The starting design is a 68-residue minibinder that lies against a putative amidase domain-containing protein from Clostridium, mostly over the target's loops. All structures and effects described here are computed rather than measured, and real binding may differ.

Target sequence: MYYNNISAVSYATEYALSPNNKFVYMKPYGKIGGDCASFLSQCLLAGGSRMQYSDLPWFYQSISSSPYYKCPINWSVASSLYWFLMNNSTRSNYGPKGKLLNDISELTLGDLIFFQNSNKKIFHGSIVTSFDGEGTPLISQHTYNGLNVHIRSEYFKDTIYYVRIFI

Starting binder sequence: GSLSKYATFDDLSREDKREFLLWAVYNFLEASGGKEKLTKEKLFDKFVFKSKDEENDEIIEEVLAEFE

In silico complex, binder last:
């Protein structure tokens, strides 16, 4: 099974500004968290990844009664998703895996980008969905919801992780 | 970098565990419209972690108290 980056990008493009209501939109608590990791996980699922229920769990399960959904931190938290992708890359699991790219020039459609703050904590993630007329990657994301936007210039002050997905 | 740093809830720092739990409890209450009683067991089931670490129990109780 191979990562279908075009399917992931199509998903991201469709749902970046109009969240898919099959999944709960996870609201930030003050400045904590948000929906960015769950959105990326949805994109990876659309790209052909299979949910993973053991070893390193990564899944989303809708439930007809309260609390209405079940998902682990590897699905819903940006830093946990990043480390899940790195750790899963050494496993024979069916879920998505990540490989670090050397720099921004290696990005292609469907690659993920994770952003670290000045405290060395990964706080946000996005997916490459387009390139502008000068070849600059454009990203799509949740919280805030953005479609084909530029990476915020202040994010370049800290480490950025460019991640190629494989299955 | 360490490949195991944030692979599971138990691998998180105390601060990161606390932040995740604050966010998780908030989203639980929002999803239920405030009508579902939140318990430690329901939180563990919802976010799929198993914990024998008593430190996790302490952090969970601290966070639950914030929402009372």

Binder helix 1 supplies much of the interface: F20 rests on target I73 and V77, while W23, Y26 and N27 line the target loop from M26 to G33. Binder D16 and E19 form salt bridges with target K121, E30 with target K27, and D45 with target K70. In helix 2, binder K46 pairs its backbone with that of target C71, and the binder's N-terminal loop reaches target W83. Below, residues belong to the binder unless marked as the target's. Each round edits the parent sequence, meaning the best design so far.

In round 1, the F20V+W23M mutant looks like a step backward in predicted binding. W23 spreads across target M26, P28, I32, G33 and S76 and hydrogen-bonds to the backbone of target K27; methionine retains only target G33. Valine at 20 keeps target V77 but loses I73. The smaller side chains probably leave this surface underfilled, though their separate costs are unknown.

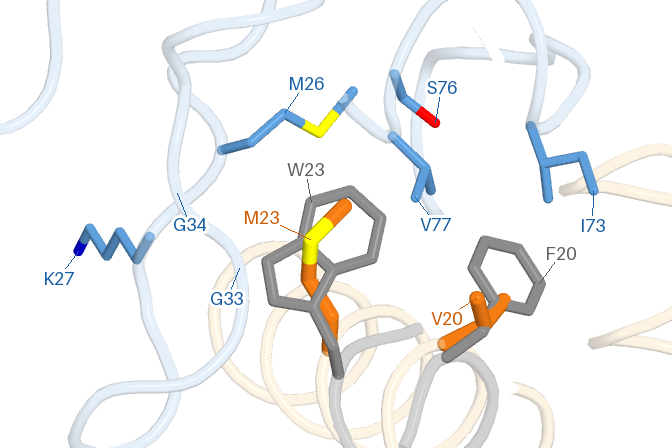
F20V+W23M near target M26, K27, G33, I73, S76 and V77, with old side chains gray, new ones orange and target residues blue. Throughout, dashed lines are the polar contacts of just the one model drawn; a bond that most other predictions lack is treated as absent in the text.

In round 2, the Y26L+S32F variant's predicted binding falls far below that of the parent sequence. Y26 normally covers target K27, P28 and Y29, whereas S32 only grazes target S66 and Y68. The variant cannot be placed reliably, so either loss of the tyrosine ring or added bulk at 32 could be responsible.

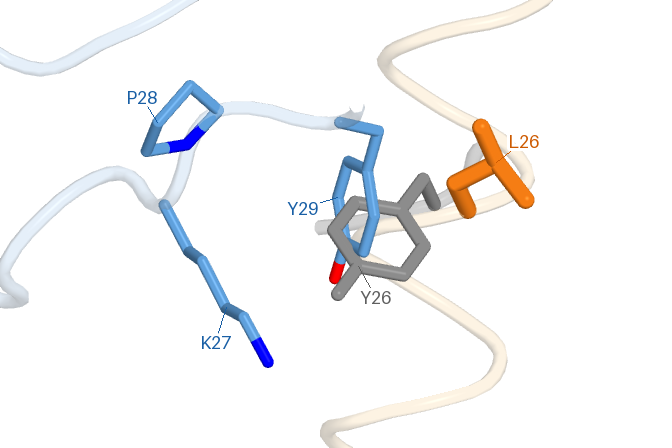
Y26L with target K27, P28 and Y29.

If the binder undergoes K5F+F20L in round 3, the complex is expected to form less readily. Phenylalanine at 5 meets target W83 as lysine does, and L3 joins it. Leucine at 20 holds target I73 but loses V77, the reverse of valine. This suggests that spanning both matters, although neither replacement is tested alone.

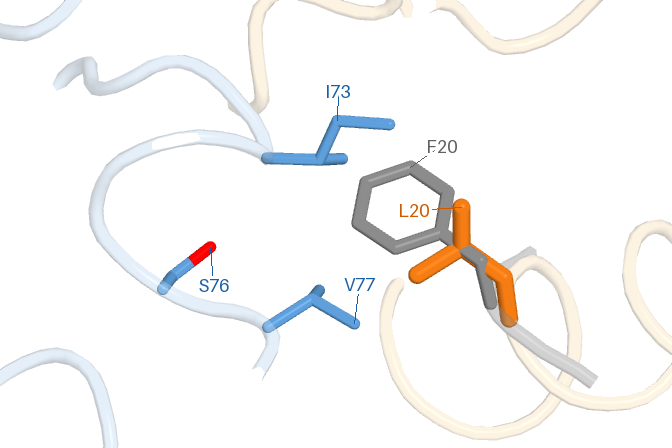
F20L with target I73, S76 and V77.

Assuming the binder acquires S4T+K5L in round 4, the complex is predicted to be less stable. K5 lies against target W83 and S4 brushes target N87, but neither replacement keeps a consistent contact. The N-terminal loop appears to lose some of its hold on this target helix.

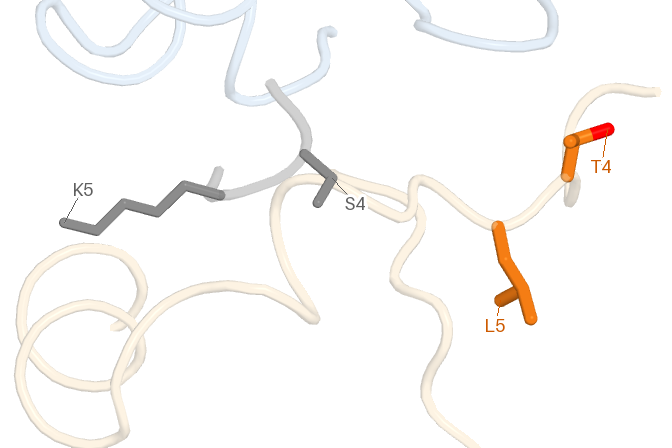
S4T+K5L, with the old binder laid onto the new pose and no target residue close enough to draw.

In round 5, the F47N mutant looks like a wash in the prediction. Phenylalanine only skims target Y69, C71 and P72, and asparagine similarly skims target C71, P72 and I73. The ring seems to contribute little, and the starting design remains the parent sequence.

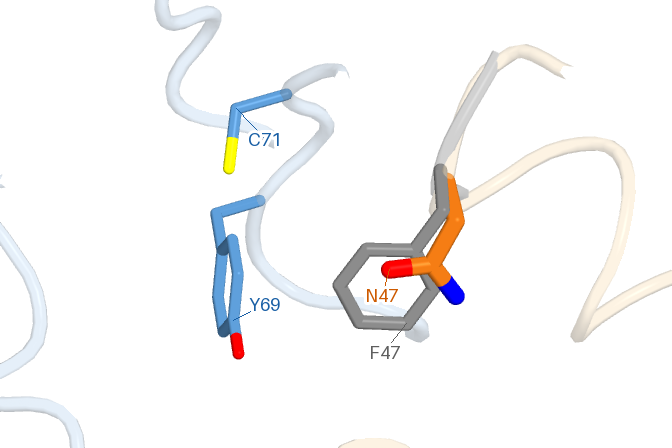
F47N with target Y69 and C71.

In round 6, the K46V variant outperforms the parent sequence in predicted binding. Valine preserves the contacts with target P67 and Y69 and the backbone hydrogen bond to target C71. Elsewhere, A31 settles against target Y69, V48 against target C71 and D16 against target K121. A compact nonpolar side chain may let neighboring residues sit closer. K46V is carried forward.

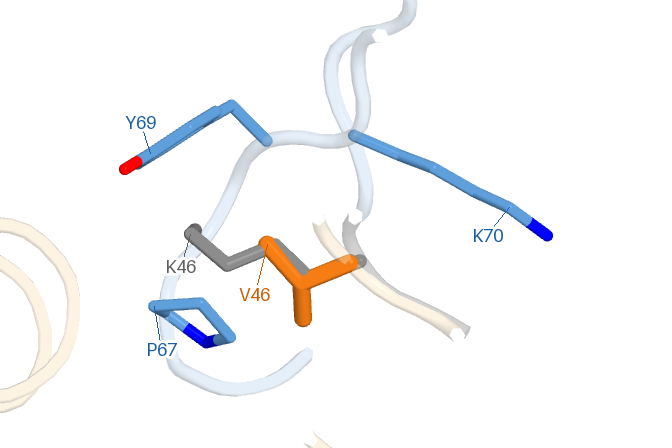
K46V with target P67, Y69 and K70.

With Y6M+N27K in round 7, the complex is expected to form far less readily. Y6 has no persistent contact in this parent sequence, but N27 touches target M26 and hydrogen-bonds to the backbone of target K27. No dependable placement emerges for the variant. A positive charge beside that target lysine is a plausible cause, though Y6M cannot be excluded.

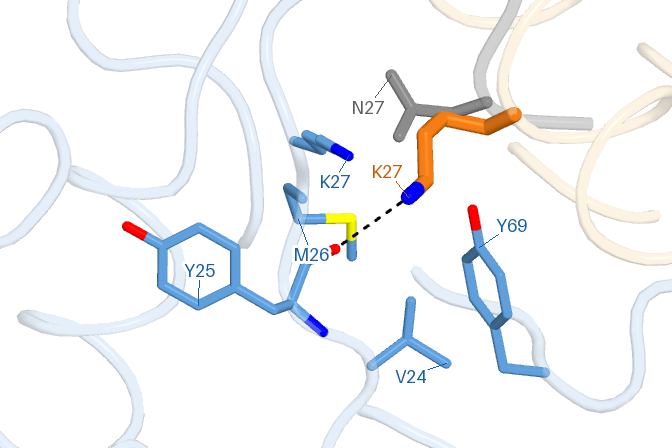
N27K with target V24, Y25, M26, K27 and Y69.

Assuming the binder acquires S4K+F47N in round 8, the modelled complex is more stable. Position 4, previously without a steady contact, gains a backbone hydrogen bond to target N87. Position 47 gives up target Y69 for glancing contacts with target C71, P72 and I73. The neutral result of F47N in round 5 points toward S4K, but that comparison involves a different parent sequence. Both edits are kept.

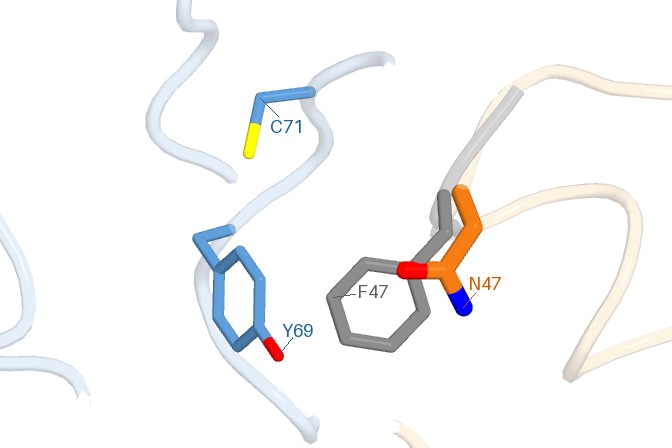
F47N beside target Y69 and C71.

In round 9, the A31K mutant looks like a wash for computed binding. Lysine retains alanine's contacts with target P67 and Y69, reaches target V24 and hydrogen-bonds to the backbone of target Y25. The cost of ordering a flexible, charged side chain may offset these additions. The edit is not adopted in this round.

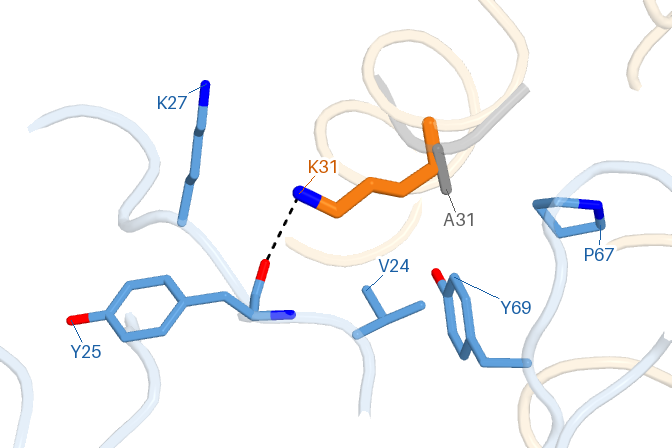
A31K with target V24, Y25, K27, P67 and Y69.

In round 10, the A31K+V46Q variant's predicted binding parallels that of the parent sequence. Glutamine keeps valine's contacts and adds a hydrogen bond to the backbone of target P67. Position 31 moves from target P67 and Y69 to target Y68, which E36 also engages as it loses packing against target S66. The contacts appear to be rearranged without net benefit.

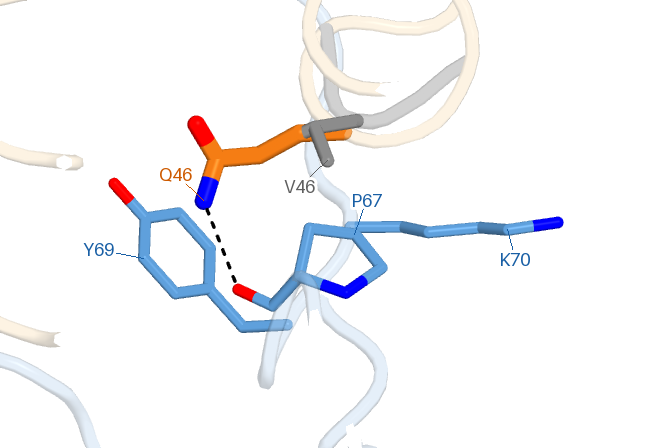
V46Q with target P67, Y69 and K70.

If the binder undergoes F9K in round 11, the complex is predicted to form much less readily. F9 only grazes target I73, and lysine makes no lasting contact, yet the binder shifts. K4 loses its bond to target N87, K5 leaves target W83, and E19 loses its salt bridge to target K121. F9 may therefore be a hydrophobic support that positions the N-terminal loop.

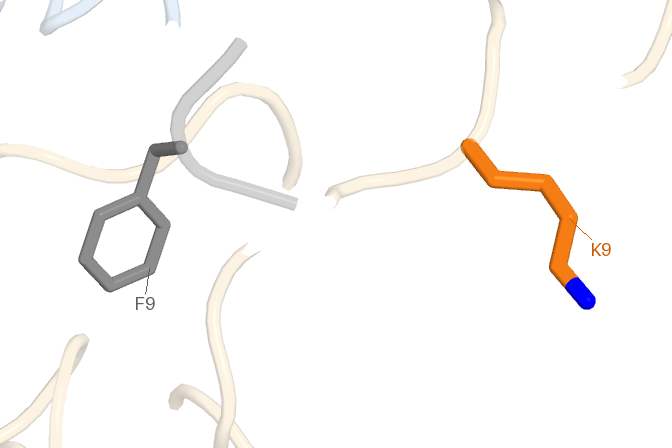
F9K, with the old binder overlaid on the new pose and no target residue near enough to draw.

With N27E in round 12, the complex is expected to be far less stable. The variant has no reliable placement, and here a single edit is responsible. Asparagine's amide can donate a hydrogen bond to the backbone of target K27. Glutamate cannot, and it would also put a charge against target M26, which likely compounds the loss.

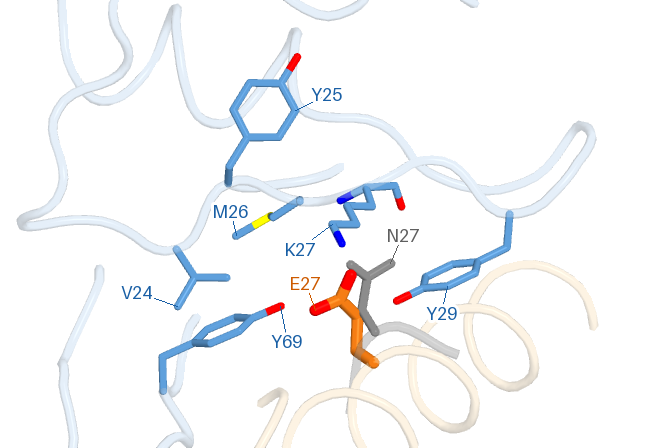
N27E with target V24, Y25, M26, K27, Y29 and Y69.

In round 13, the A31K+K42M mutant looks like a predicted step backward. K31 meets target V24 and Y68, while position 42 skims target S66 and P67 both before and after. However, V46 loses target P67 and Y69 and its backbone bond to target C71. Since A31K alone is neutral on this parent sequence, adding K42M accounts for the decline, perhaps by unsettling helix 2.

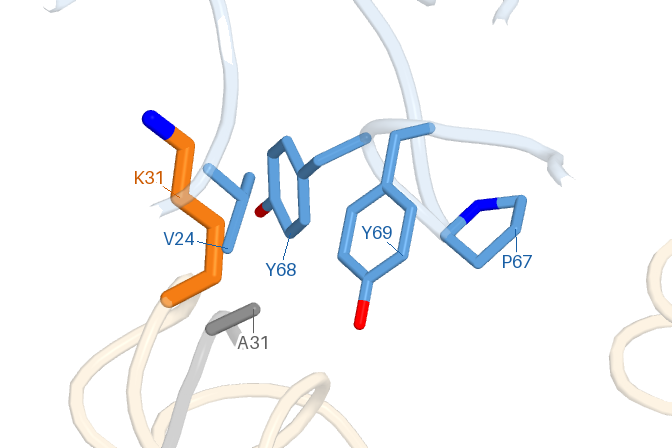
A31K with target V24, P67, Y68 and Y69.

In round 14, the A31K+F49I variant's modelled binding outperforms that of the parent sequence. K31 sits as in round 9, against target V24, P67 and Y69 and bonded to the backbone of target Y25. F49I is the only difference from that neutral variant, but neither residue at 49 consistently touches the target, so the contacts do not explain the gain. Both edits are carried forward.

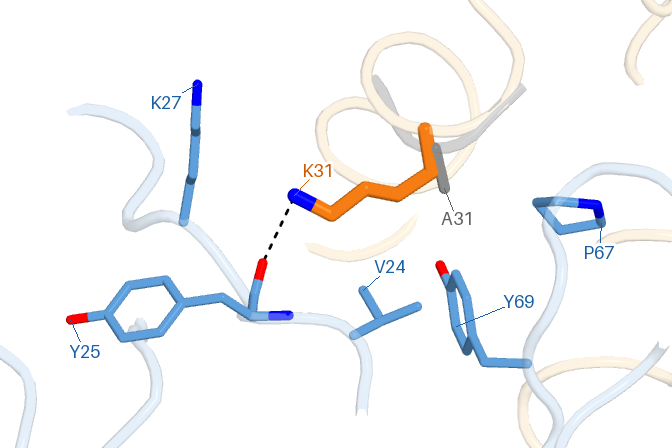
A31K beside target V24, Y25, K27, P67 and Y69.

If the binder undergoes K31L in round 15, the complex is expected to form about as readily. Leucine covers target V24, P67 and Y69 without the bond to target Y25, while K42 and N47 gain hydrogen bonds to target S66 and Y69, respectively. Lysine's polar tip seems dispensable, or its loss is compensated. The parent sequence keeps K31.

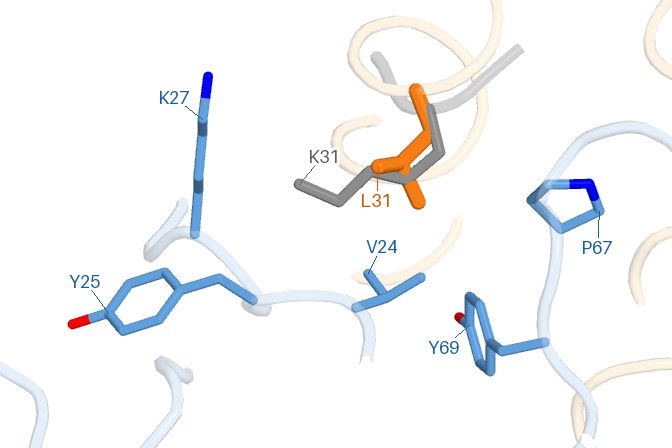
K31L with target V24, Y25, K27, P67 and Y69.

Assuming the binder acquires N47M in round 16, the complex is predicted to be less stable. Both side chains make only glancing contact around target C71 and P72. K31 loses its bond to target Y25, but round 15 tolerates that loss, and A7 and K42 gain hydrogen bonds to the target. The contacts offer no clear explanation.

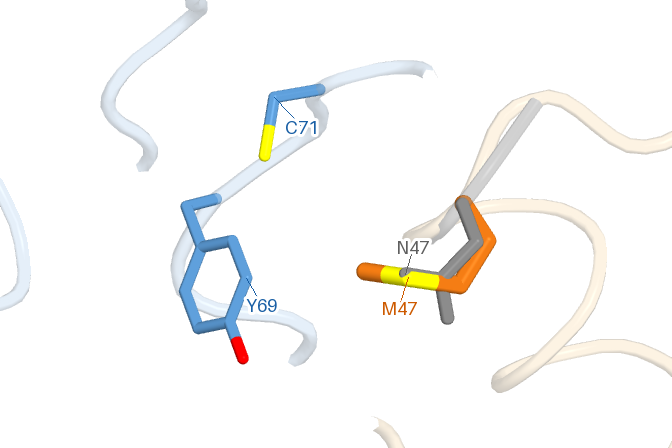
N47M with target Y69 and C71.

In round 17, the V46Y+N47V mutant looks like a step backward in computed binding. Tyrosine keeps valine's contacts and adds a hydrogen bond to target Y69, while position 47 stays peripheral. K31, however, loses target Y25 and Y69 and turns toward target Y68. The large ring may crowd this shared patch, although N47V could also contribute.

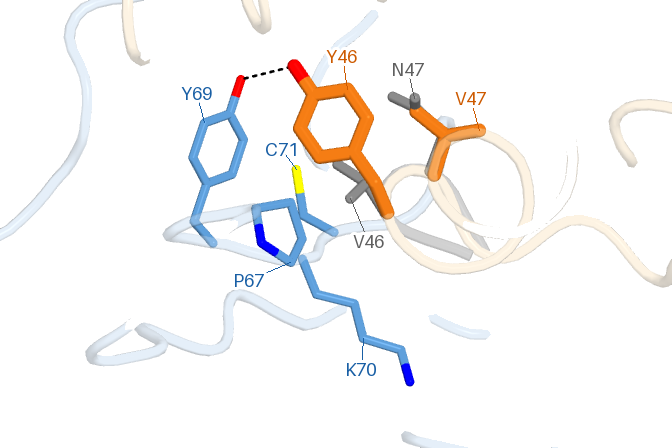
V46Y+N47V with target P67, Y69, K70 and C71.

In round 18, the N27Q+V48Q variant parallels the parent sequence in predicted binding. Q27 preserves the contact with target M26 and the bond to the backbone of target K27, and also reaches target Y69. Q48 keeps target F59, K70 and P72 but loses C71. Neither edit is kept, but the contrast with lysine and glutamate suggests that position 27 suits a neutral amide.

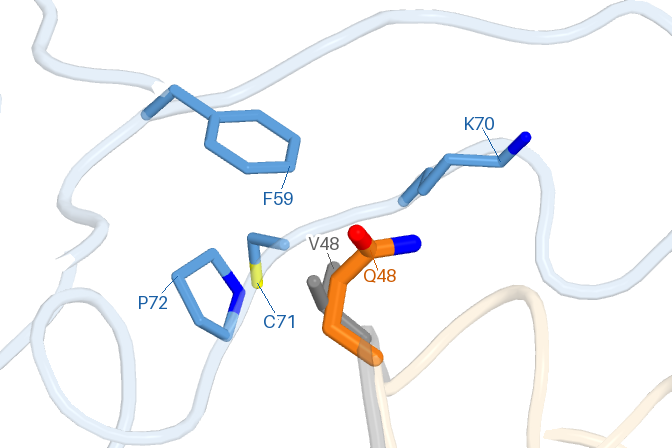
V48Q with target F59, K70, C71 and P72.

With F20R+S32D in round 19, the complex is expected to form far less readily. Arginine still spans target I73 and V77 and adds hydrogen bonds to target S76 and the C71 backbone. Position 32 goes from grazing target S66 to bonding with target Y68, while K31 loses target Y25 and Y69. Shielding the new charges from water may cost more than their bonds return, but the edits are not separated.

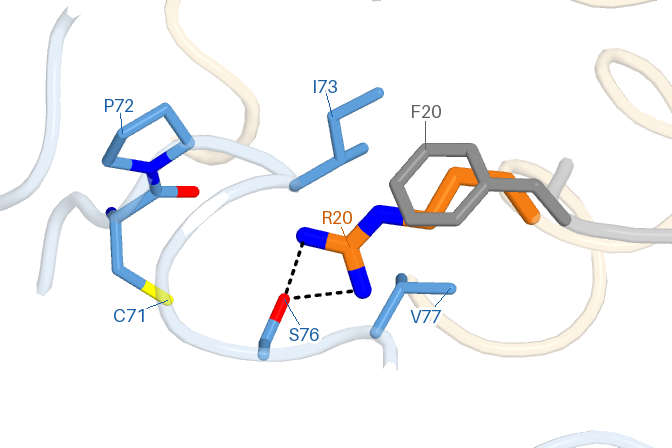
F20R with target C71, P72, I73, S76 and V77.

The best design overall comes from round 14 and carries S4K+A31K+K46V+F47N+F49I. Its predicted binding is far better than that of the starting design, and its interface is modelled with confidence.

Final binder sequence: GSLKKYATFDDLSREDKREFLLWAVYNFLEKSGGKEKLTKEKLFDVNVIKSKDEENDEIIEEVLAEFE

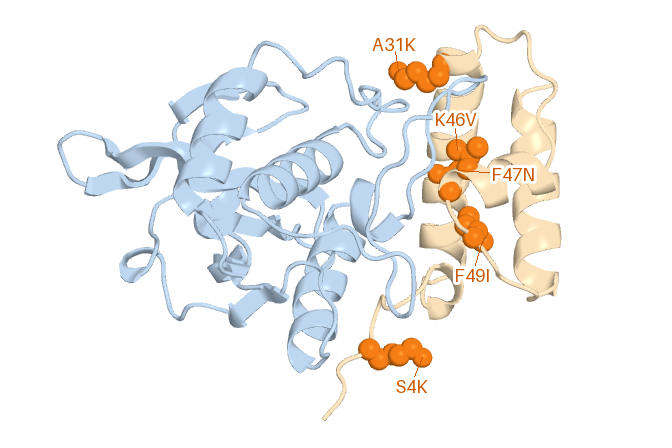
The whole final complex, with the target pale blue, the binder pale orange and side chains that differ from the start as orange spheres.

For this target, the predictions favor an aromatic face on binder helix 1: F20 across target I73 and V77, with W23 and Y26 on the target loop around P28. Every variant that shrinks or charges this face fares worse, although each carries two edits. Position 27 favors a neutral amide that bonds to the backbone of target K27. Around this core, the best design retains acidic residues opposite target K27, K70 and K121, though their contribution is untested.

At target P67 and Y69, the predictions favor a modest, uncharged side chain at binder position 46, valine or glutamine, with its backbone paired to target C71. Position 31 accepts lysine or leucine, asparagine is preferred to methionine at 47, and isoleucine at 49 helps alongside K31, apparently indirectly. The favored N-terminal loop has K4 at target N87, K5 on target W83 and phenylalanine at 9.

The predictions argue against lysine at 9, charge at 27 and probably at 20, methionine at 42, and possibly a large ring at 46. Extra hydrogen bonds alone are a poor guide, since several variants gain them while predicted binding stays level or falls.